Researcher: The target is a cyclin-like domain-containing protein from Phlebotominae, and the sequence I have may be only one domain of it.
Target: MRRIVATWMLELCEQRKCQEEVFVLALNYMDRHLRRKIVPKTSLQLLASACLLLASKLREPSCKSLSADVLVYFTDDSITKYELINWELLVLNTLKWDISVVT
Starting binder: HERARLLRERDRLAGQIRAHRAILDVFSDKLEAGVPGRDQILANTERAKREKADYERQYAGVVRLLN

Computed backbone of the complex, before any changes:
Amino acid sequence: MRRIVATWMLELCEQRKCQEEVFVLALNYMDRHLRRKIVPKTSLQLLASACLLLASKLREPSCKSLSADVLVYFTDDSITKYELINWELLVLNTLKWDISVVT
Amino acid sequence: HERARLLRERDRLAGQIRAHRAILDVFSDKLEAGVPGRDQILANTERAKREKADYERQYAGVVRLLN
């Protein structure tokens, strides 16, 4: 499941032409989150989307290539914007605001 | 040796400043969306602003030492 979700994340970043660092940071955040929290397989795409949104804010703050609305769209509406916004905060708190990672 | 240490510290502080800008953006999105916990989000926003300002002061100090 993780490999499938990571592949989805990479393909999305490539289609949206995100900076390479966005994918690398998002994967870092997701792996660190999973080391601290049990996440059901049914929530892994929501987690991945939250990590991408957070990484995008760090690296591309004025770009909308990975906005919340874009991410909801690319999940085929399997998640809601409300869920995504809440999970982004959950990820930030799980990482204890330590999001500036040298990759 | 001292210059290399200061350059590393400058870069670390720049990373923290950028991280806190992203954190403030996260909190701003939550406030606009109207999610539960508004009072806690406002408190965390003020904390993030204070931490960012402190990192900015440290950054300016390191830059002065490098010049």
């Amino acid at each position: 499941m993780r490999r499938i979700v990571a592949t989805w994340m990479l393909e999305l970043c490539e289609q949206r032409k995100c900076q390479e660092e966005v994918f690398v940071l998002a994967l870092n955040y997701m792996d660190r989150h999973l080391r601290r929290k049990i996440v059901p397989k049914t929530s892994l795409q929501l987690l991945a989307s939250a990590c991408l949104l957070l990484a995008s804010k760090l690296r591309e703050p004025s770009c909308k290539s990975l906005s919340a609305d874009v991410l909801v769209y690319f999940t085929d509406d399997s998640i809601t914007k409300y869920e995504l916004i809440n999970w982004e905060l959950l990820v930030l708190n799980t990482l204890k605001w330590d999001i500036s990672v040298v990759t | 040796h001292e210059r290399a240490r200061l350059l590393r510290e400058r870069d670390r502080l720049a990373g923290q400043i950028r991280a806190h800008r992203a954190i403030l953006d996260v909190f701003s999105d939550k406030l606009e969306a109207g999610v539960p916990g508004r009072d806690q989000i406002l408190a965390n926003t003020e904390r993030a602003k204070r931490e960012k300002a402190d990192y900015e002061r440290q950054y300016a100090g390191v830059v002065r030492l490098l010049n």
Everything said here about binding comes from computed structures and model predictions, not from laboratory measurements.

Researcher: Start with A19I, in helix 1 of the binder. Would ordering it give me a better binder than I have now?

Modeller: No, the prediction is a far worse binder, so the starting design remains the current lead. The binder's A19 rests against the target's I99. With I19, the model no longer settles on a trustworthy placement. Isoleucine is bulkier than alanine, so a likely reading is that there is little spare room here.

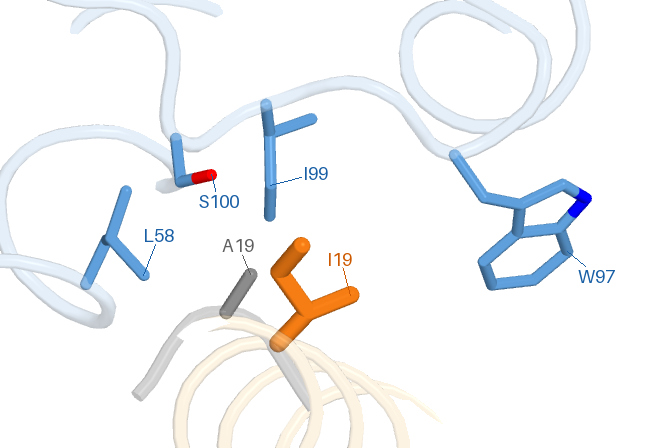
A19I in close-up, with the old side chain in gray, the new one in orange and target residues L58, W97, I99 and S100 in blue. These views use one predicted model apiece and draw its polar contacts as dashes; only those that persist from model to model count as bonds in the text.

Researcher: Next is R18M, also in helix 1. Is that variant a weaker or stronger partner for the target?

Modeller: Apparently neither; it is predicted to be about equal, and the current lead stays. The binder's R18 sits near the target's R59, two positive charges close together. M18 removes that clash of charge but only grazes L58 and R59. Perhaps the small relief and the thin contact leave little net change.

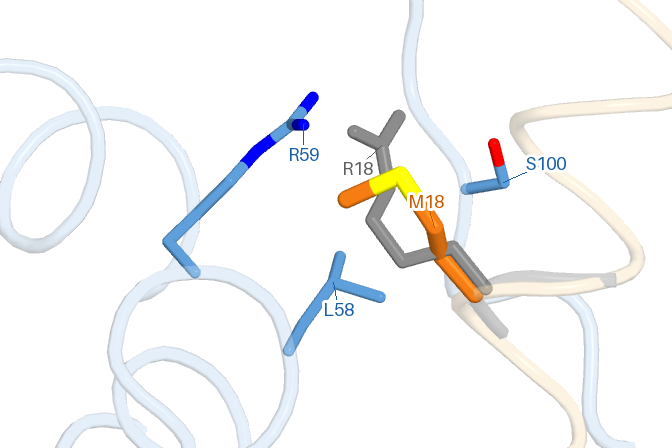
R18M in close-up, with target residues L58, R59 and S100.

Researcher: Take A22Y/A48D, one mutation in each of the binder's helices 1 and 2. Could the pair weaken the interaction with the target?

Modeller: Yes, it likely weakens it, and by a large margin, so the lead is unchanged. Before, A22 lies against the target's K57 and L58, while A48 touches W97. Afterwards neither new side chain has a reliable modelled position. Tyrosine's size may be a problem at 22, but the two mutations came together and the blame can't be divided.

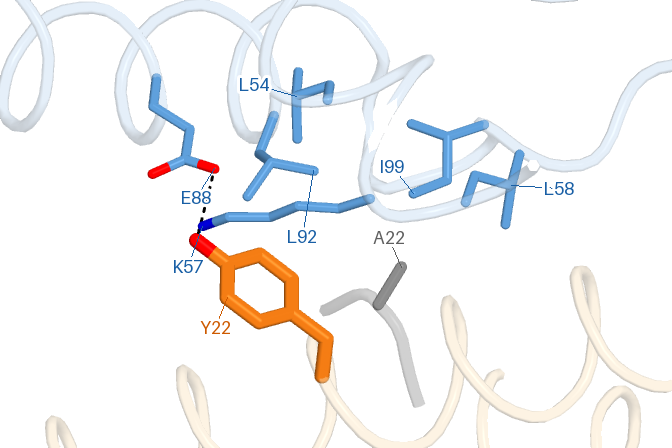
A22Y in close-up, with target residues L54, K57, L58, E88, L92 and I99.

Researcher: Now F27A/R47Y, with position 27 in helix 1 and 47 in helix 2. Would ordering this design give me a better binder?

Modeller: No, a worse binder is predicted, and the current lead holds. F27 covers the target's L89, L92 and W97; A27 keeps only W97. R47 also touches W97, but Y47 finds no lasting partner. The binder shifts: Q16 gains hydrogen bonds to S100, while G15 loses its own. The smaller side chain at 27 plausibly gives up nonpolar contact, though R47Y may share the blame.

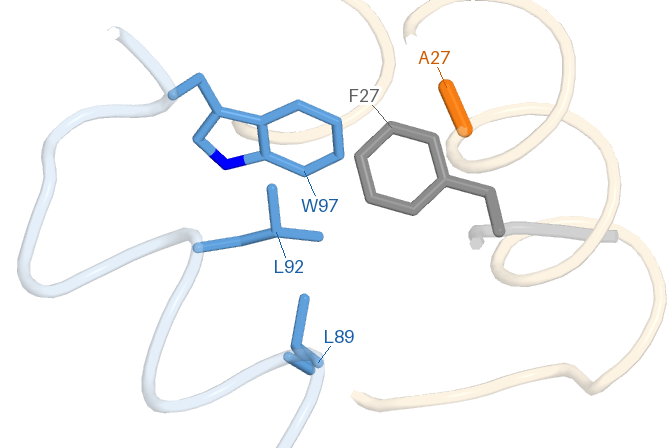
F27A in close-up, with target residues L89, L92 and W97.

Researcher: What if the aromatic ring stays, as F27Y/R47Y? Is that variant weaker or stronger?

Modeller: Much weaker, it appears from the prediction, so the lead doesn't move. The contacts at stake are the same: F27 on L89, L92 and W97, and R47 on W97. This time the model offers no dependable placement for either tyrosine. Tyrosine's hydroxyl is a polar addition beside two leucines, which may count against it, but R47Y is again present.

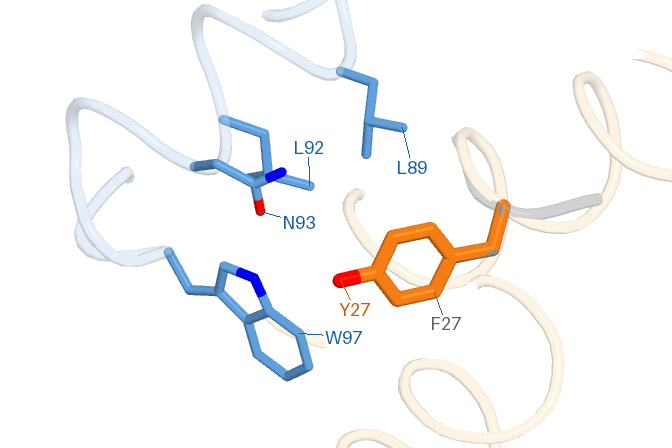
F27Y laid onto the earlier design's pose, with target residues L89, L92, N93 and W97.

Researcher: Consider D25S/N44D, in helix 1 and helix 2. Could these mutations weaken the interaction?

Modeller: Unlikely; together they are expected to strengthen it. This design becomes the current lead, and S25 and D44 are carried forward. D25 lies against the target's K57, and S25 touches it only lightly. At 44, asparagine and aspartate both rest on W97. These contacts don't explain the gain, and nothing here shows which mutation brings it.

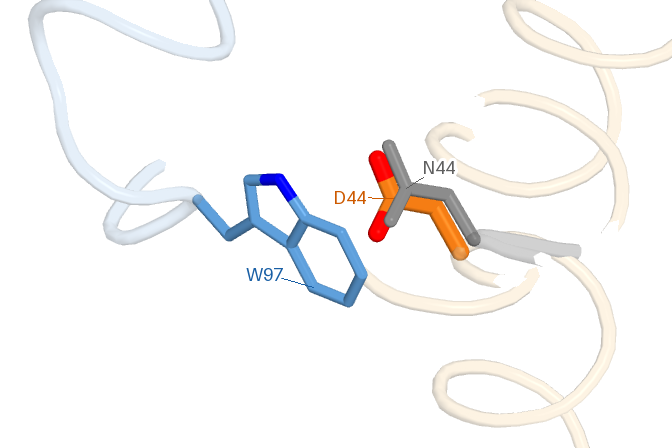
N44D in close-up, with target residue W97.

Researcher: On that new lead, try A33P/R47P, again one in each helix. Would ordering it give me a better binder?

Modeller: No, a far worse one by prediction; the lead with S25 and D44 stays. A33 only brushes the target's Y82 and I85, while R47 rests on W97. Neither proline ends up in a pose the model trusts. Proline fits poorly within a helix, which probably matters more than the contacts lost, but the pair can't be separated.

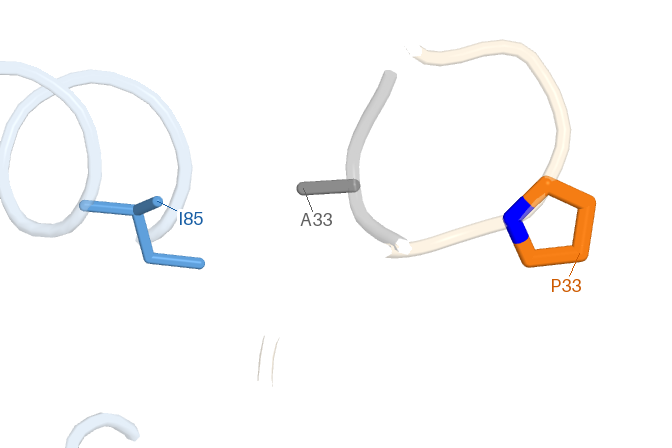
A33P laid onto the earlier design's pose, with target residue I85.

Researcher: And G15S, in helix 1: a weaker or stronger partner?

Modeller: Apparently neither, since the two are predicted to be about equal; the current lead is kept. G15 makes a hydrogen bond from its backbone to the target's S100. With S15 that bond is gone and only a faint touch on S100 remains. The bond may therefore contribute little to the predicted binding.

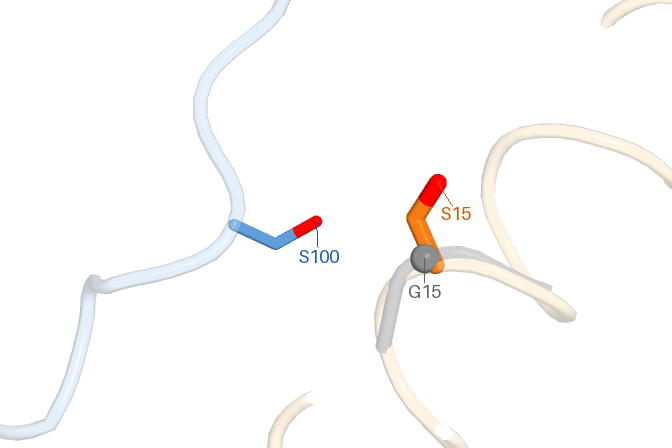
G15S in close-up, with target residue S100.

Researcher: Then A22F/E51L, in helix 1 and helix 2. Could that weaken the interaction?

Modeller: Yes, it likely weakens it greatly, and the lead stands. A22 sits on the target's K57 and L58, and E51 just reaches W97. After the change, the model can't place either residue with confidence. As with A22Y, a large ring replaces a very small side chain, so crowding is a fair suspicion. E51L remains a possible contributor.

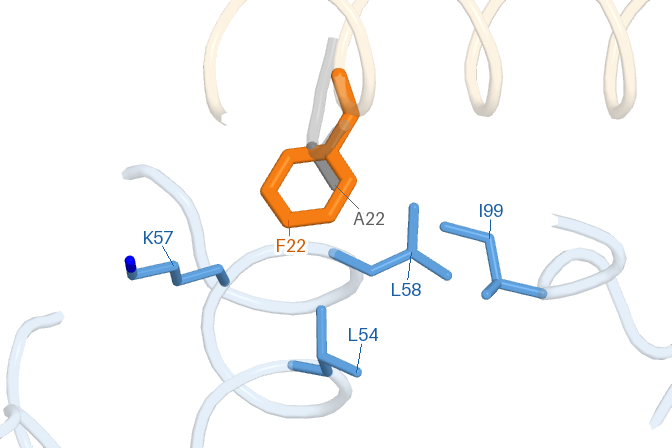
A22F in close-up, with target residues L54, K57, L58 and I99.

Researcher: V26T is a single mutation in the middle of helix 1. Would it give me a better binder?

Modeller: No, a worse binder is predicted, so V26 remains in the lead. The valine lies against the target's E88, L89 and L92. T26 gains hydrogen bonds to K57 and E88 and still touches E88 and L92, but loses L89. Threonine is more polar than valine, and the new bonds apparently don't repay that beside the leucines.

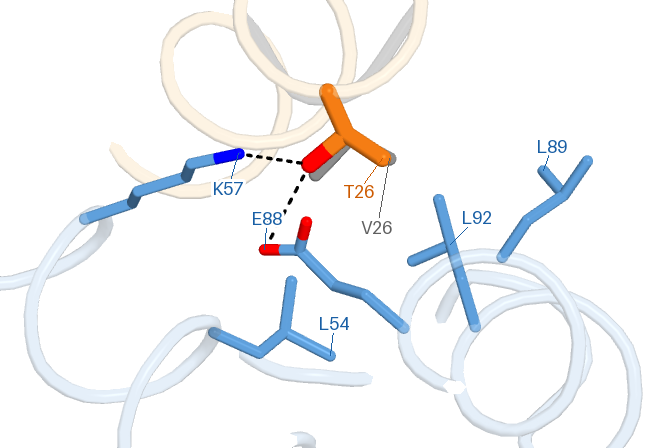
V26T in close-up, with target residues L54, K57, E88, L89 and L92.

Researcher: What about V26R at the same position? Is it weaker or stronger?

Modeller: Much weaker, the model suggests, and the current lead is untouched. The valine's contacts with E88, L89 and L92 are replaced by no convincing pose at all. Arginine is long and charged, so it probably suits the leucines badly, even with the acidic E88 nearby.

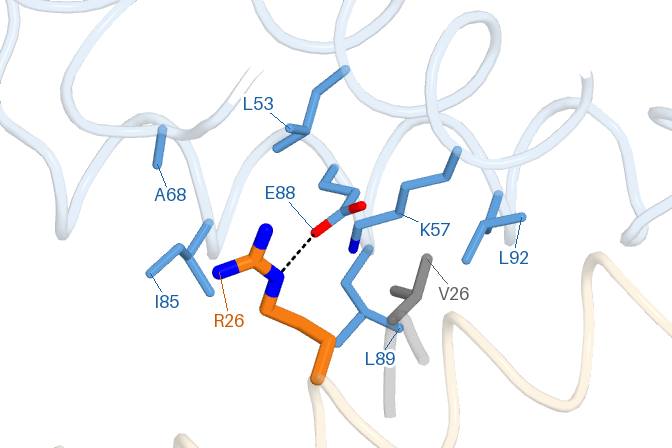
V26R in close-up, with target residues L53, K57, A68, I85, E88, L89 and L92.

Researcher: Now F27K/R47K, a lysine in each helix. Could this design weaken the interaction?

Modeller: Yes, it is expected to weaken it severely, leaving the lead as it is. F27 spans the target's L89, L92 and W97, and R47 meets W97. For both lysines, the modelled placement is too uncertain to read. R47K keeps the positive charge, whereas F27K puts a charge where an aromatic ring was, so F27K is the likelier culprit, though this isn't isolated.

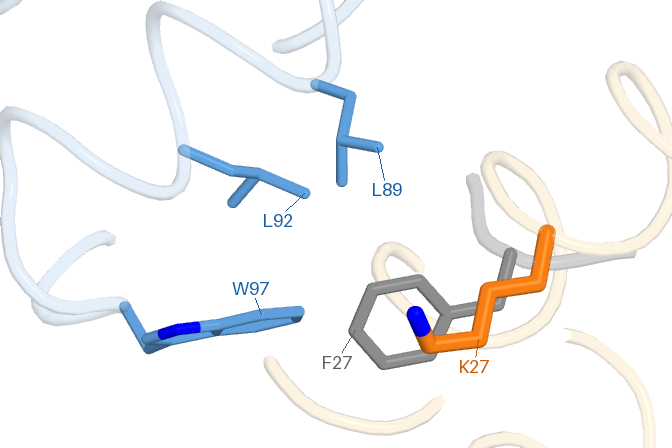
F27K in close-up, with target residues L89, L92 and W97.

Researcher: K30A shortens a side chain further along helix 1. Would ordering it give me a better binder than the lead?

Modeller: Yes, a better binder is predicted. It becomes the current lead, with A30 joining S25 and D44. K30 lies along the target's I85 and L89, and A30 barely reaches them, so the gain doesn't come from added contact. One inference is that lysine's charge sits poorly against these two nonpolar residues.

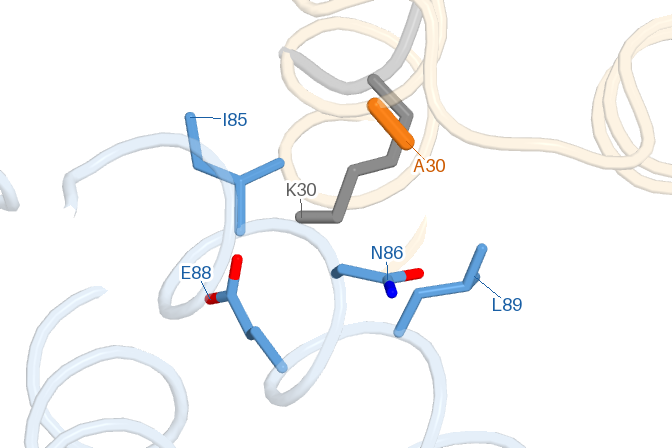
K30A in close-up, with target residues I85, N86, E88 and L89.

Researcher: From there, S25K/V35A changes helix 1 and the loop after it. Weaker or stronger?

Modeller: Apparently neither; the prediction is about level, and the lead keeps S25 and V35. S25 rests on the target's K57, while K25 forms a salt bridge with E60 instead. V35 touches Y82 and N86, and A35 only skims them. The new pairing of opposite charges may offset the thinner contact at 35, but the two effects can't be told apart.

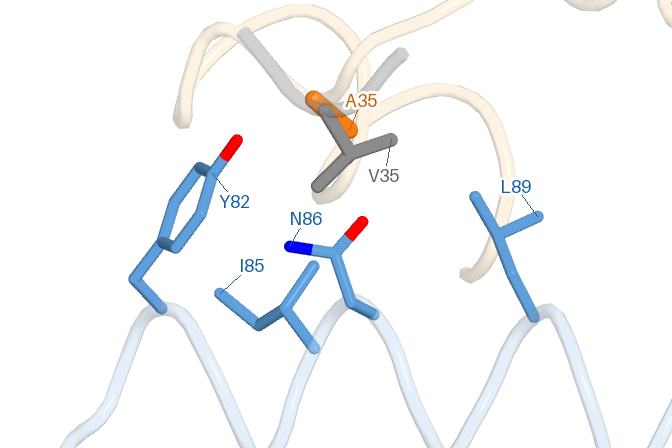
V35A in close-up, with target residues Y82, I85, N86 and L89.

Researcher: V26I/A30W enlarges two side chains in helix 1. Could it weaken the interaction?

Modeller: Yes, it likely weakens it by a wide margin, so the lead is retained. V26 covers the target's E88, L89 and L92, and A30 lightly touches I85 and L89. Neither replacement gets a pose worth relying on. Tryptophan is far larger than alanine and may not fit, while V26I adds much less bulk; still, only the pair was tried.

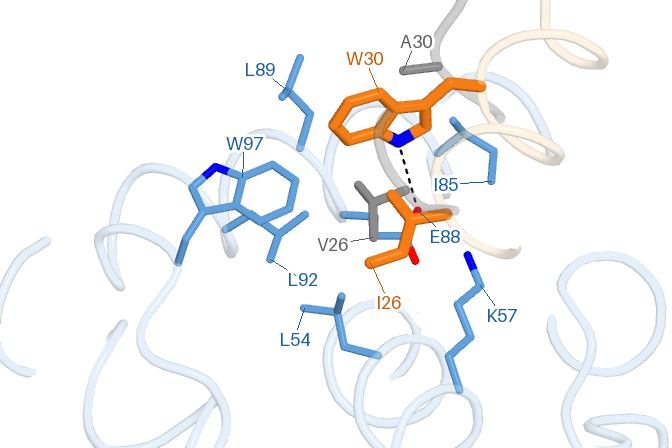
V26I and A30W in close-up, with target residues L54, K57, I85, E88, L89, L92 and W97.

Researcher: F27L puts a different nonpolar side chain at 27, this time alone. Would it give me a better binder?

Modeller: No, an equivalent binder is predicted, and the current lead keeps F27. The phenylalanine touches the target's L89, L92 and W97; L27 scarcely meets L89, and V35 loses Y82 as well. Those losses would suggest a weaker design, so the contacts don't explain the result. Leucine is at least nonpolar, like the residue it replaces.

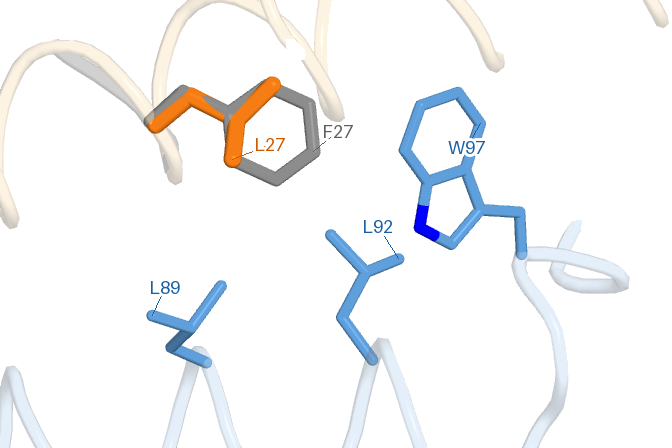
F27L in close-up, with target residues L89, L92 and W97.

Researcher: Then R18A/S25K, both in helix 1. Is that variant weaker or stronger?

Modeller: Apparently neither, with nearly equal binding predicted; the lead stays put. R18 sits near the like-charged R59 of the target, and A18 just grazes L58. At 25, serine and lysine both rest on K57. Losing one positive charge near R59 while adding another near K57 may roughly cancel.

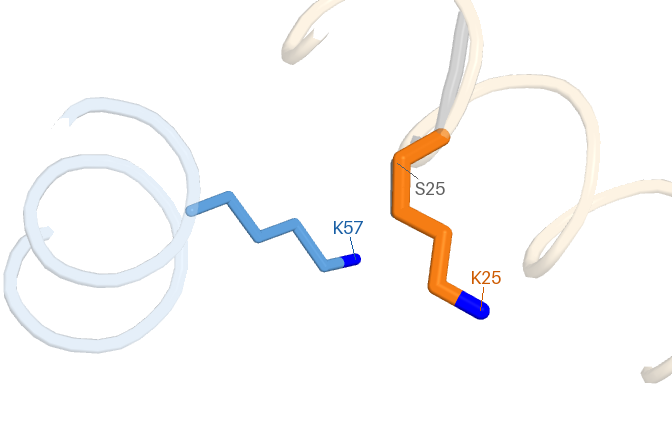
S25K in close-up, with target residue K57.

Researcher: Last, R21A/R47K, in helix 1 and helix 2. Could it weaken the interaction?

Modeller: Unlikely; it should stay similar, so the lead is not replaced. R21's side chain makes a hydrogen bond to the backbone of the target's E60, and A21 has no stable contact. K47 still rests on W97, as R47 does. The lost bond may count for little in the prediction, unless R47K quietly compensates.

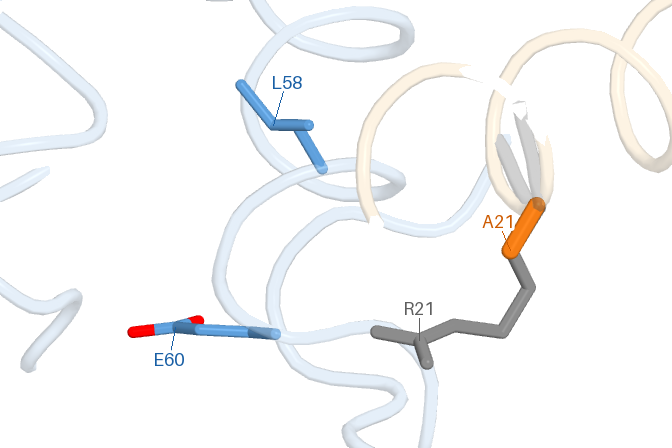
R21A in close-up, with target residues L58 and E60.

Researcher: Which design is the overall best, then?

Modeller: The one carrying D25S/N44D/K30A, predicted to be far better than the starting design.
Final binder: HERARLLRERDRLAGQIRAHRAILSVFSDALEAGVPGRDQILADTERAKREKADYERQYAGVVRLLN

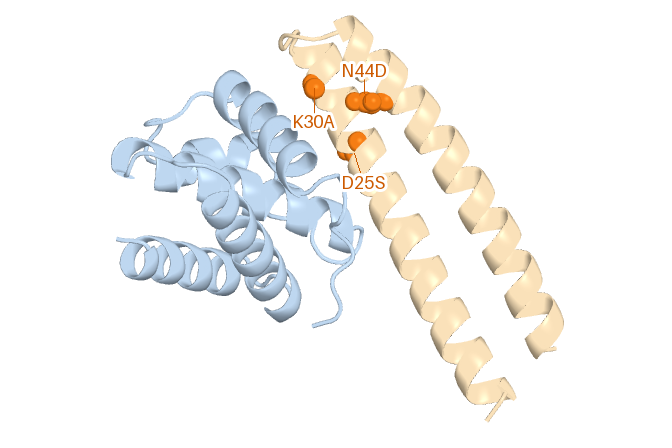
The whole final complex, with the target in pale blue, the binder in pale orange and the side chains that differ from the start as orange spheres.

Researcher: So what does this target want from a binder?

Modeller: The predictions favor a helix that lays small and nonpolar side chains along the target's L89, L92, W97 and I99. Binder positions 26 and 27 are central. Valine is the best choice seen at 26: threonine is predicted worse and arginine far worse, while isoleucine was seen only beside A30W. At 27, phenylalanine or leucine serves. Alanine, tyrosine and lysine all came with losses, though always alongside a change at 47.

Keep 19 small, since isoleucine alone is predicted to be very costly. Alanine also looks wise at 22, where both aromatic replacements failed, each with a partner mutation. At 30, alanine is favored over lysine, and tryptophan is a risk. Avoid proline at 33 and 47, with the caveat that the two were tried only together.

Researcher: Where is there freedom?

Modeller: Positions 15 and 18 tolerate the changes tried, and 21, 25 and 35 seem to as well, though in pairs. Lysine appears acceptable in place of arginine at 47. Serine at 25 and aspartate at 44 are favored as a pair, without a clear reason from the contacts. I23, against L92 and W97, and D29, in a salt bridge with K57, were never varied; keeping them is sensible, but their importance is untested.